The target is Trafficking protein particle complex subunit 6A, from Eutheria.

Target sequence: MADTVLFEFLHTEMVAELWAHDPDPGPGGQKMSLSVLEGMGFRVGQALGERLPRETLAFREELDVLKFLCKDLWVAVFQKQMDSLRTNHQGTYVLQDNSFPLLLPMASGLQYLEEAPKFLAFTCGLLRGALYTLGIESVVTASVAALPVCKFQVVIPKS

Starting minibinder sequence: GKKSKISKEKAQKLLYEFAILVHLFEGPVDQMIEEVKESGGNGEENKKELKALKRILKVLQRRMKKALSFLSPEQREEVEEILKKF

Modelled complex:
């Protein structure tokens, strides 16, 4: 409870600072600010991934790592579990949170849907970073069809 | 009273948790700043990214300073010891 409110507060402060001073404002811009948020998330995710699984037995398969993200990681950051995990069994996973905390303050109007990327970039990085430190390179994207539901698509390319 | 004592302990816990959280972000931002300096030349994109990261670091530093300002010297030392573990 307390950690979620504090995290949301700090995340909001960082987003506000980045957007207030972004050198490329306006629609279609702000790519640098999104990249910075994702990068920060990535490294925080690495740190969390290193700490959380040190007391866990080795993951036996790729799906176990994704379940860890939905359960242990999500609880550590948002004090809840993801609502579903789906896979095509070919390296694509969809993790879904039906009431994503970072989208709750903006859950109004269609204009807020268009601004969703700035509230999702850090968390995409968080998932990618946690996966990376657990030995998995991935591409993580997020989508929102209806606030505050968020789907995180994780694609793990075959080498 | 008892309510006042519990409220003070809860406030301390929140301040400690917040300091730990801020510290968790400071490390990654410092790391990103060093990475941009090492990999980038004097390119315009690197300068913009570095500037943004330094602004974020300042926000984090101000929040840490503010959080610590509500703590006694003994509490600050306790927090600093906890942060060394991170």

All structures and binding outcomes described here are computational predictions, not experimental measurements.

## Step 1: L14Y/V22E/F25Q

In the starting binder, L14 grazes target L6, V22 contacts target L10, and F25 nestles among target F7, L10, M14, V44 and F122. Mutating these helix 1 residues is predicted to impair binding severely, so the starting design remains the current lead. None of the replacements holds a steady contact. Polar side chains probably suit this hydrophobic patch poorly, although no single mutation can be blamed.

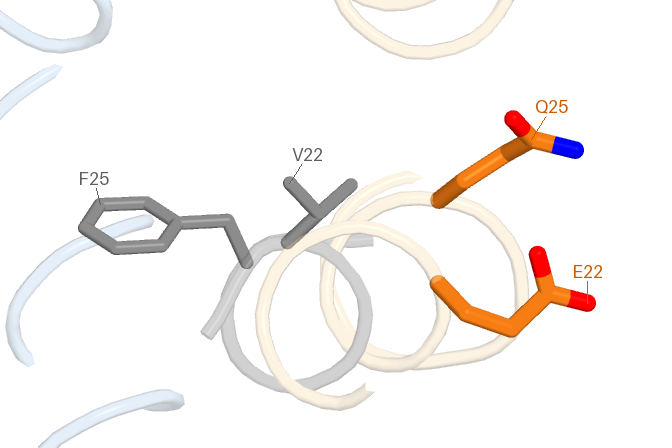
F25Q and V22E, with the previous binder overlaid on the new pose; old side chains are gray, new ones orange, and target residues, here too distant to draw, blue. These views use one predicted model apiece and draw its polar contacts as dashes; the text counts only contacts that most of the models share.

## Step 2: M32W/V59R

Binder M32, on helix 1, lies against target G39, M40 and R43, while V59, on helix 2, meets target E17. The pair is predicted to be neutral and is dropped. W32 adds target V36, and R59 forms salt bridges with target E13 and E17. These gains may be offset by binder I56 losing target M14 and E17.

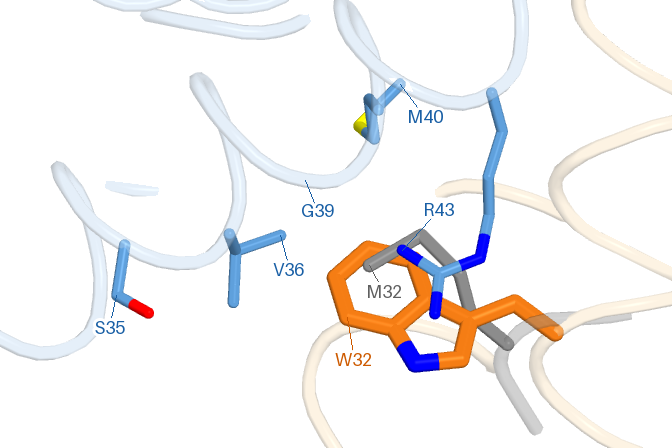
M32W with target V36, G39, M40 and R43.

## Step 3: K48R/L60V

On binder helix 2, K48 touches target P23 and L60 touches target L10. The variant ranks lower and is discarded. R48 keeps its partner, but V60 has no steady contact, suggesting that valine is too short to reach target L10.

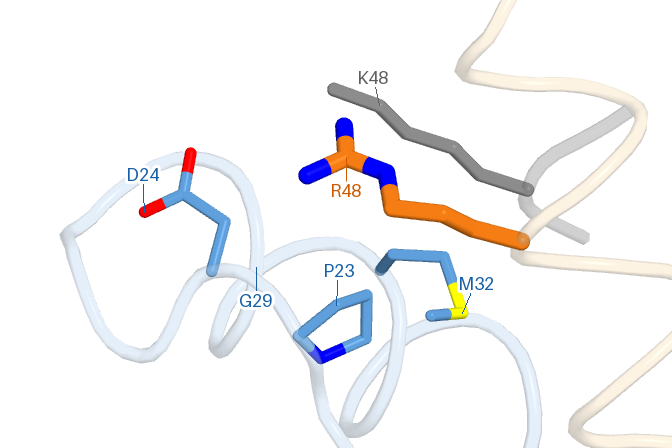
K48R with target P23, D24, G29 and M32.

## Step 4: E17D/R63Q

Binder E17, on helix 1, skims target A2, D3 and L6; R63, on helix 2, contacts target F9 and pairs with E13. Predicted binding is essentially unchanged, and neither mutation is kept. D17 brushes target L6, while Q63 retains target F9 without the salt bridge, which therefore appears dispensable.

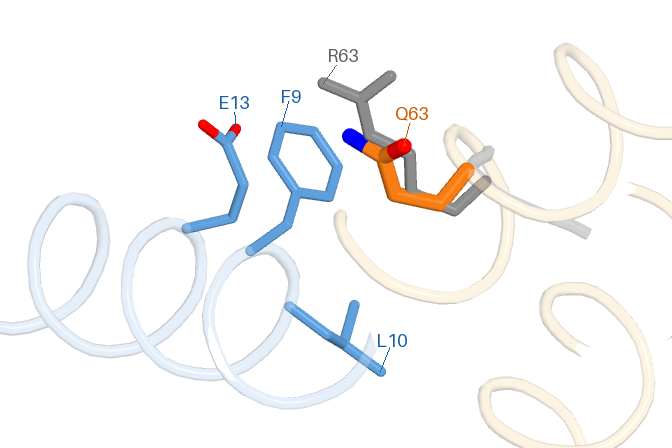
R63Q with target F9, L10 and E13.

## Step 5: I6Y

Binder I6, early in helix 1, has no stable target contact. Tyrosine is predicted to be harmless but is not adopted. It also stays off the target, which likely explains the result.

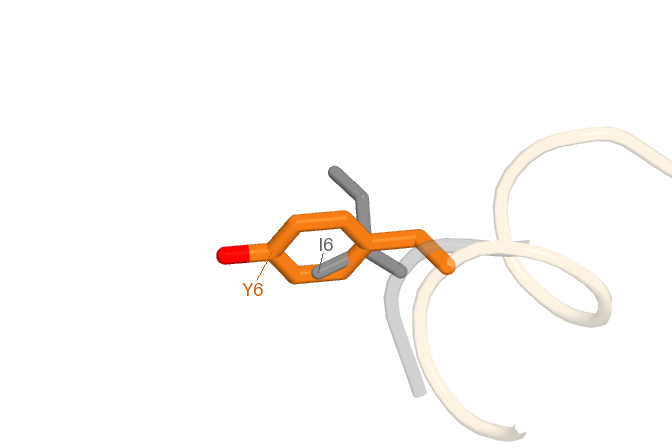
I6Y, with no target residue near enough to draw.

## Step 6: Q31E/V36I

On binder helix 1, Q31 grazes target R43 and V36 has no lasting partner. The variant ranks alongside the current lead, which stays. New salt bridges join binder E31 to target R43 and binder R55 to target E17. The cost of desolvating these charges may cancel their attraction.

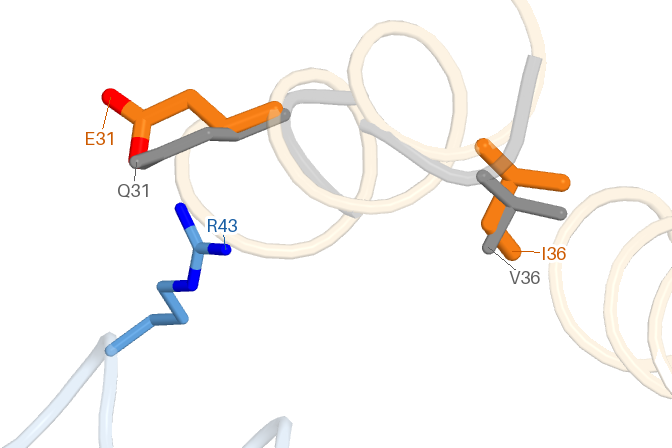
Q31E and V36I with target R43.

## Step 7: K85L

Binder K85, on helix 3, makes no persistent target contact. Its mutation is predicted to be neutral and is left out. L85 finds no partner either, and binder F86 stops packing against target R51, apparently at little cost.

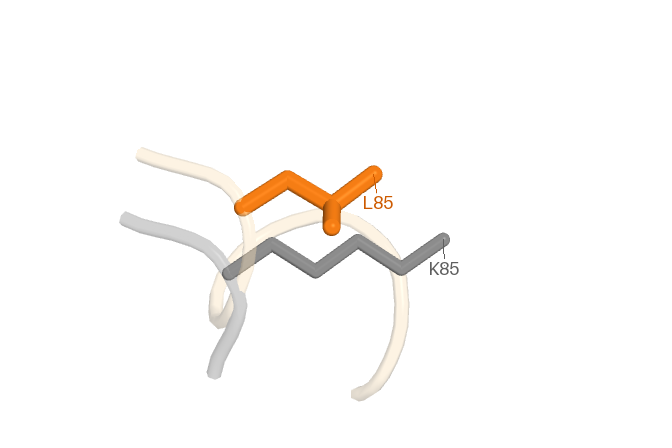
K85L, with no target residue within drawing range.

## Step 8: R63H/F86I

Binder R63 contacts target F9 and forms a salt bridge with E13, while terminal F86 rests against target R51 and hydrogen-bonds to it through the backbone. Together the mutations are predicted to improve binding, and both enter the current lead. H63 packs against target F9 and E13 and hydrogen-bonds to the latter; I86 has no steady contact. The compact imidazole may fit this partly polar site better than arginine, but its effect is not isolated.

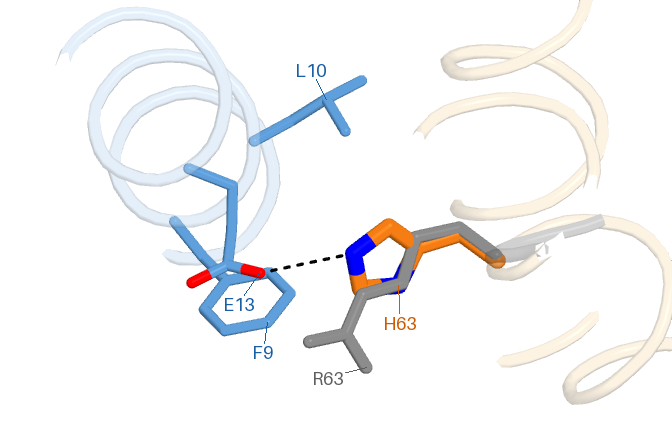
R63H with target F9, L10 and E13.

## Step 9: P28A

Binder P28 sits within helix 1, against target R43 and V44. Alanine is predicted to boost binding and is carried forward. A28 keeps only target R43, and binder L24 loosens from target V44. However, binder V59 and L60 gain target M14, and R55 forms a salt bridge with target E17. Restoring the backbone hydrogen-bond donor that proline lacks may regularize helix 1 and help seat helix 2.

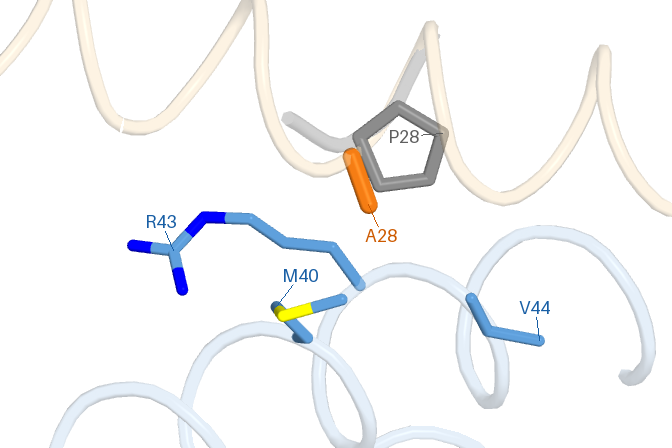
P28A with target M40, R43 and V44.

## Step 10: L24H/M32F

On binder helix 1, L24 lightly touches target V44, A47 and L48, and M32 covers target V36, G39, M40 and R43. The ranking hardly moves, so the current lead stands. H24 reaches target R51, while F32 keeps methionine's partners. As with tryptophan, an aromatic ring here seems to add little.

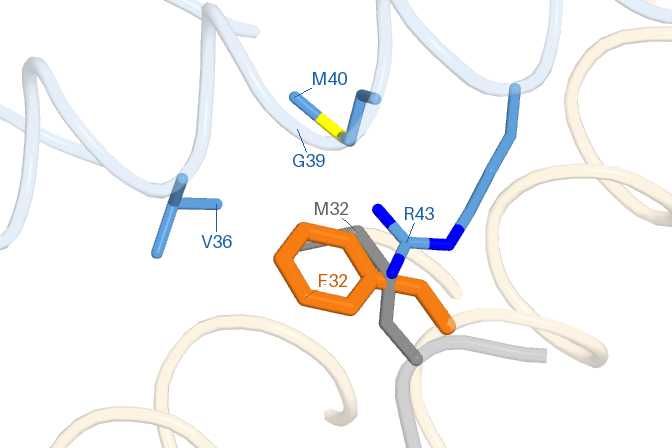
M32F with target V36, G39, M40 and R43.

## Step 11: F25L/A52K/K85G

Binder F25 contacts target F7, L10, M14, M40, V44 and F122; A52, on helix 2, touches target M32; and K85 lacks a steady partner. The combination is predicted to be beneficial and becomes the current lead.

L25 retains only target V44 and F122, but binder F18 gains target F7, and L24 gains target A47 and L48. K52 lies along target L18 and M32, hydrogen-bonding to the L18 backbone and to S33. The G85 backbone hydrogen-bonds to target R51. Lysine's nonpolar stem and polar tip plausibly suit its mixed surroundings, and the smaller leucine may let its neighbors settle, though individual contributions are unresolved.

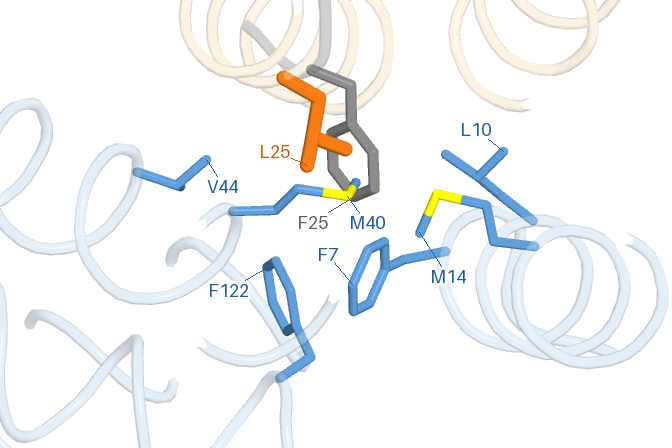
F25L with target F7, L10, M14, M40, V44 and F122.

## Step 12: L25F/Q31P/E45R

Binder L25 contacts target V44 and F122, Q31 contacts target R43, and E45, on helix 2, grazes target M32. This set is predicted to diminish binding and is rejected. F25 regains target F7 and M14, P31 keeps target R43, and R45 leans on target M32. Binder L24, however, loses target A47 and L48. Proline may distort helix 1, or phenylalanine may displace neighboring contacts.

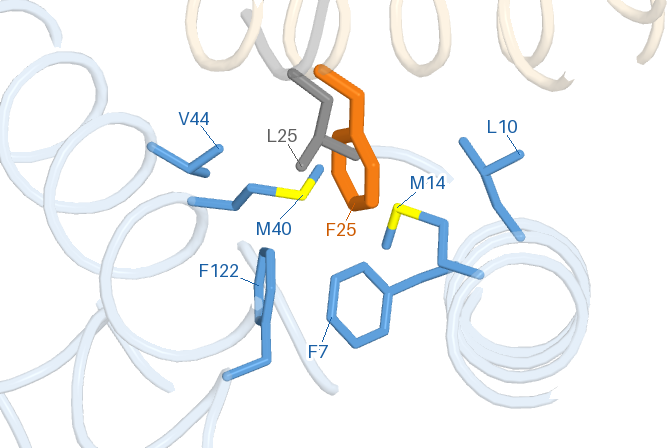
L25F with target F7, M14, V44 and F122.

## Step 13: L15Y/V29Y/I86Y

On binder helix 1, L15 brushes target L6 and V29 contacts target M40; terminal I86 now rests on target R51. The tyrosines are predicted to be deleterious and are not retained. Y15 engages target D3 and L6, and Y86 keeps its partner, but Y29 only skims target M40. Binder K52 also loses its hydrogen bond to target L18. Tyrosine may be too bulky at position 29.

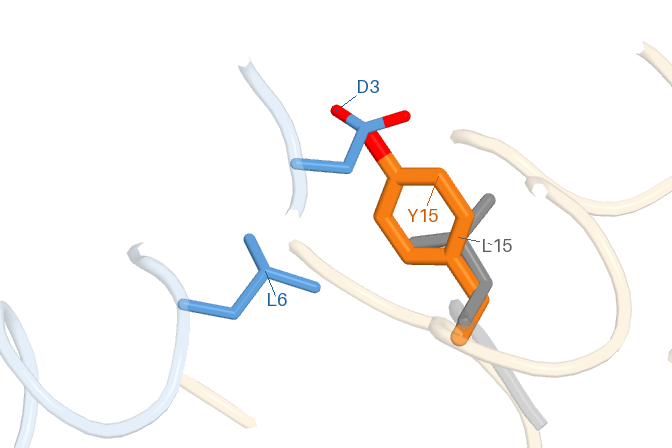
L15Y with target D3 and L6.

## Step 14: E17T/E45N/V59N

Binder E17 and E45 graze target Q79 and M32, respectively, and V59 packs against target E17. The variant ranks lower, leaving the current lead in place. T17 contacts target L6, N45 remains marginal, and N59 switches to target E13. Binder K52 loses target M32 and S33, perhaps because asparagine, a poor helix former, unsettles helix 2.

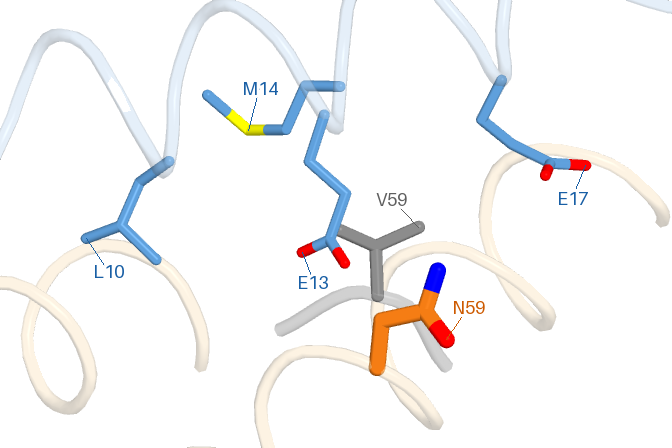
V59N with target L10, E13, M14 and E17.

## Step 15: I6Y/E17H

Binder I6 lies off the interface, and binder E17 just reaches target Q79. The pair is predicted to be neutral and is set aside. Y6 and H17 leave these contacts as they were, consistent with peripheral roles.

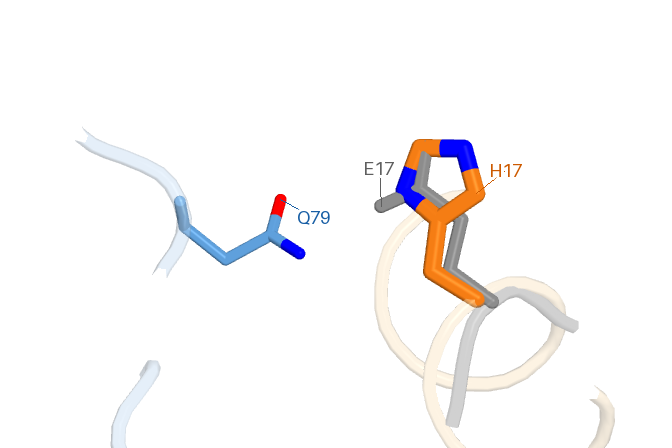
E17H with target Q79.

## Step 16: E17H

Binder E17, with its faint contact to target Q79, is now mutated alone. The change is predicted to be harmless, and the current lead is retained. H17 touches that residue just as lightly, and a new contact between binder L14 and target A2 seems to matter little.

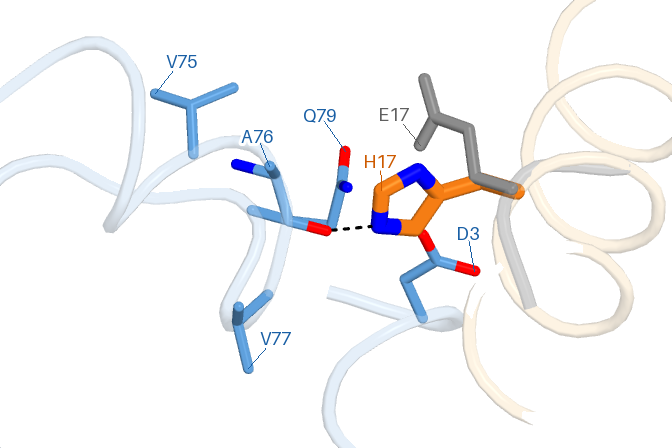
E17H with target D3, V75, A76, V77 and Q79.

## Step 17: E17H/I56Q

Binder E17 skims target Q79, while I56, on helix 2, sits among target M14, E17, L18 and M40. The variant ranks far lower and is discarded. The pose shifts: Q56 contacts target L18, P23 and M32, hydrogen-bonding to the L18 backbone and S33, and H17 bonds to the backbone of target A76 and V77. Since E17H alone is neutral, I56Q is the likely cause. The new hydrogen bonds apparently cannot replace isoleucine's hydrophobic packing.

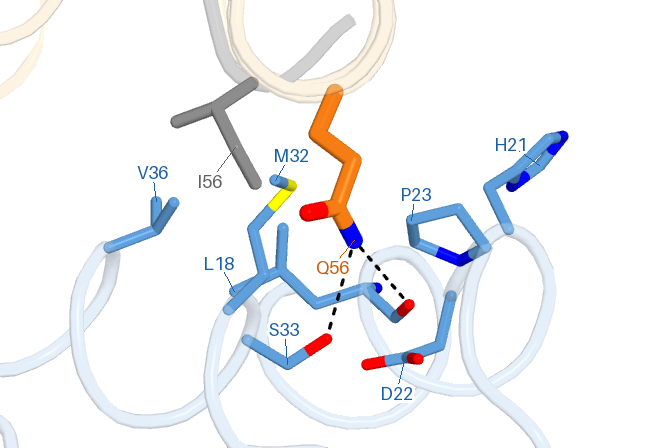
I56Q with target L18, P23, M32 and S33, the previous binder overlaid on the new pose.

## Step 18: V29I/L60W/G85W

Binder V29 contacts target M40, L60 contacts target L10, and the G85 backbone bonds to target R51. Enlarging all three is predicted to be very harmful, and none of the mutations is kept. I29 preserves its contact, but W60 only grazes target L10 and W85 disengages. Binder K52 and H63 lose their hydrogen bonds to target L18 and E13, respectively. Crowding by tryptophan is plausible, though no mutation is isolated.

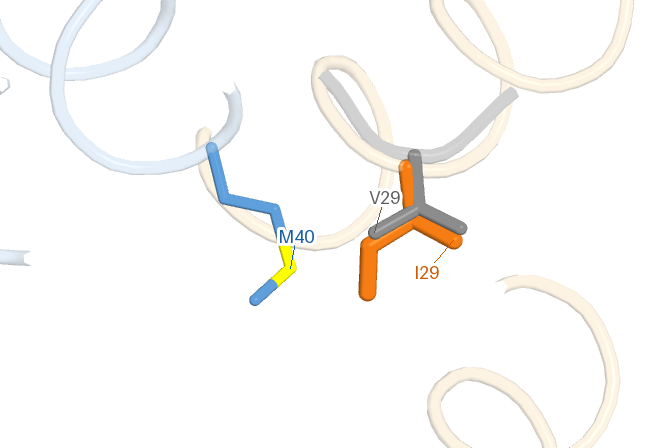
V29I with target M40.

## Final design and interface preferences

The best design comes from step 11, carries F25L/P28A/A52K/R63H/K85G/F86I, and ranks far higher than the start, with a confidently predicted interface.

Final sequence: GKKSKISKEKAQKLLYEFAILVHLLEGAVDQMIEEVKESGGNGEENKKELKKLKRILKVLQRHMKKALSFLSPEQREEVEEILKGI

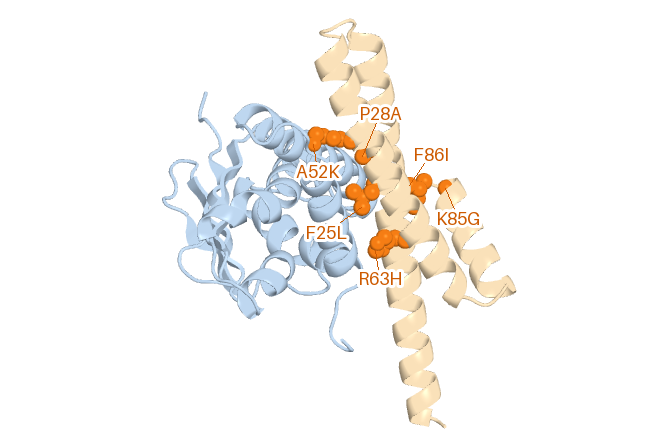
The final complex, with the target pale blue, the binder pale orange, and side chains that differ from the start as orange spheres.

The predictions favor a hydrophobic center built from two binder helices. On helix 1, F18 and L21 cover the target's L6, F7 and L10 patch; L24 and L25 meet target V44, A47, L48 and F122; and V29 and M32 meet target M40. On helix 2, I56 against target M14, L18 and M40 has the clearest support, while moderately sized aliphatic residues appear to suit positions 59 and 60. Alanine is preferred over proline at binder position 28.

Around this center, the favored design places K52 at target L18 and S33, H63 at target E13, and the G85 backbone at target R51, although each arrives alongside other mutations. Binder E35 retains its salt bridge to target R43, but variants with additional salt bridges do not reliably rank higher. The predictions argue against glutamine at binder position 56 and, less certainly because the mutations are combined, against polar residues at 22, 25 and 59, proline at 31, large aromatics at 29 and 60, and shortening L60.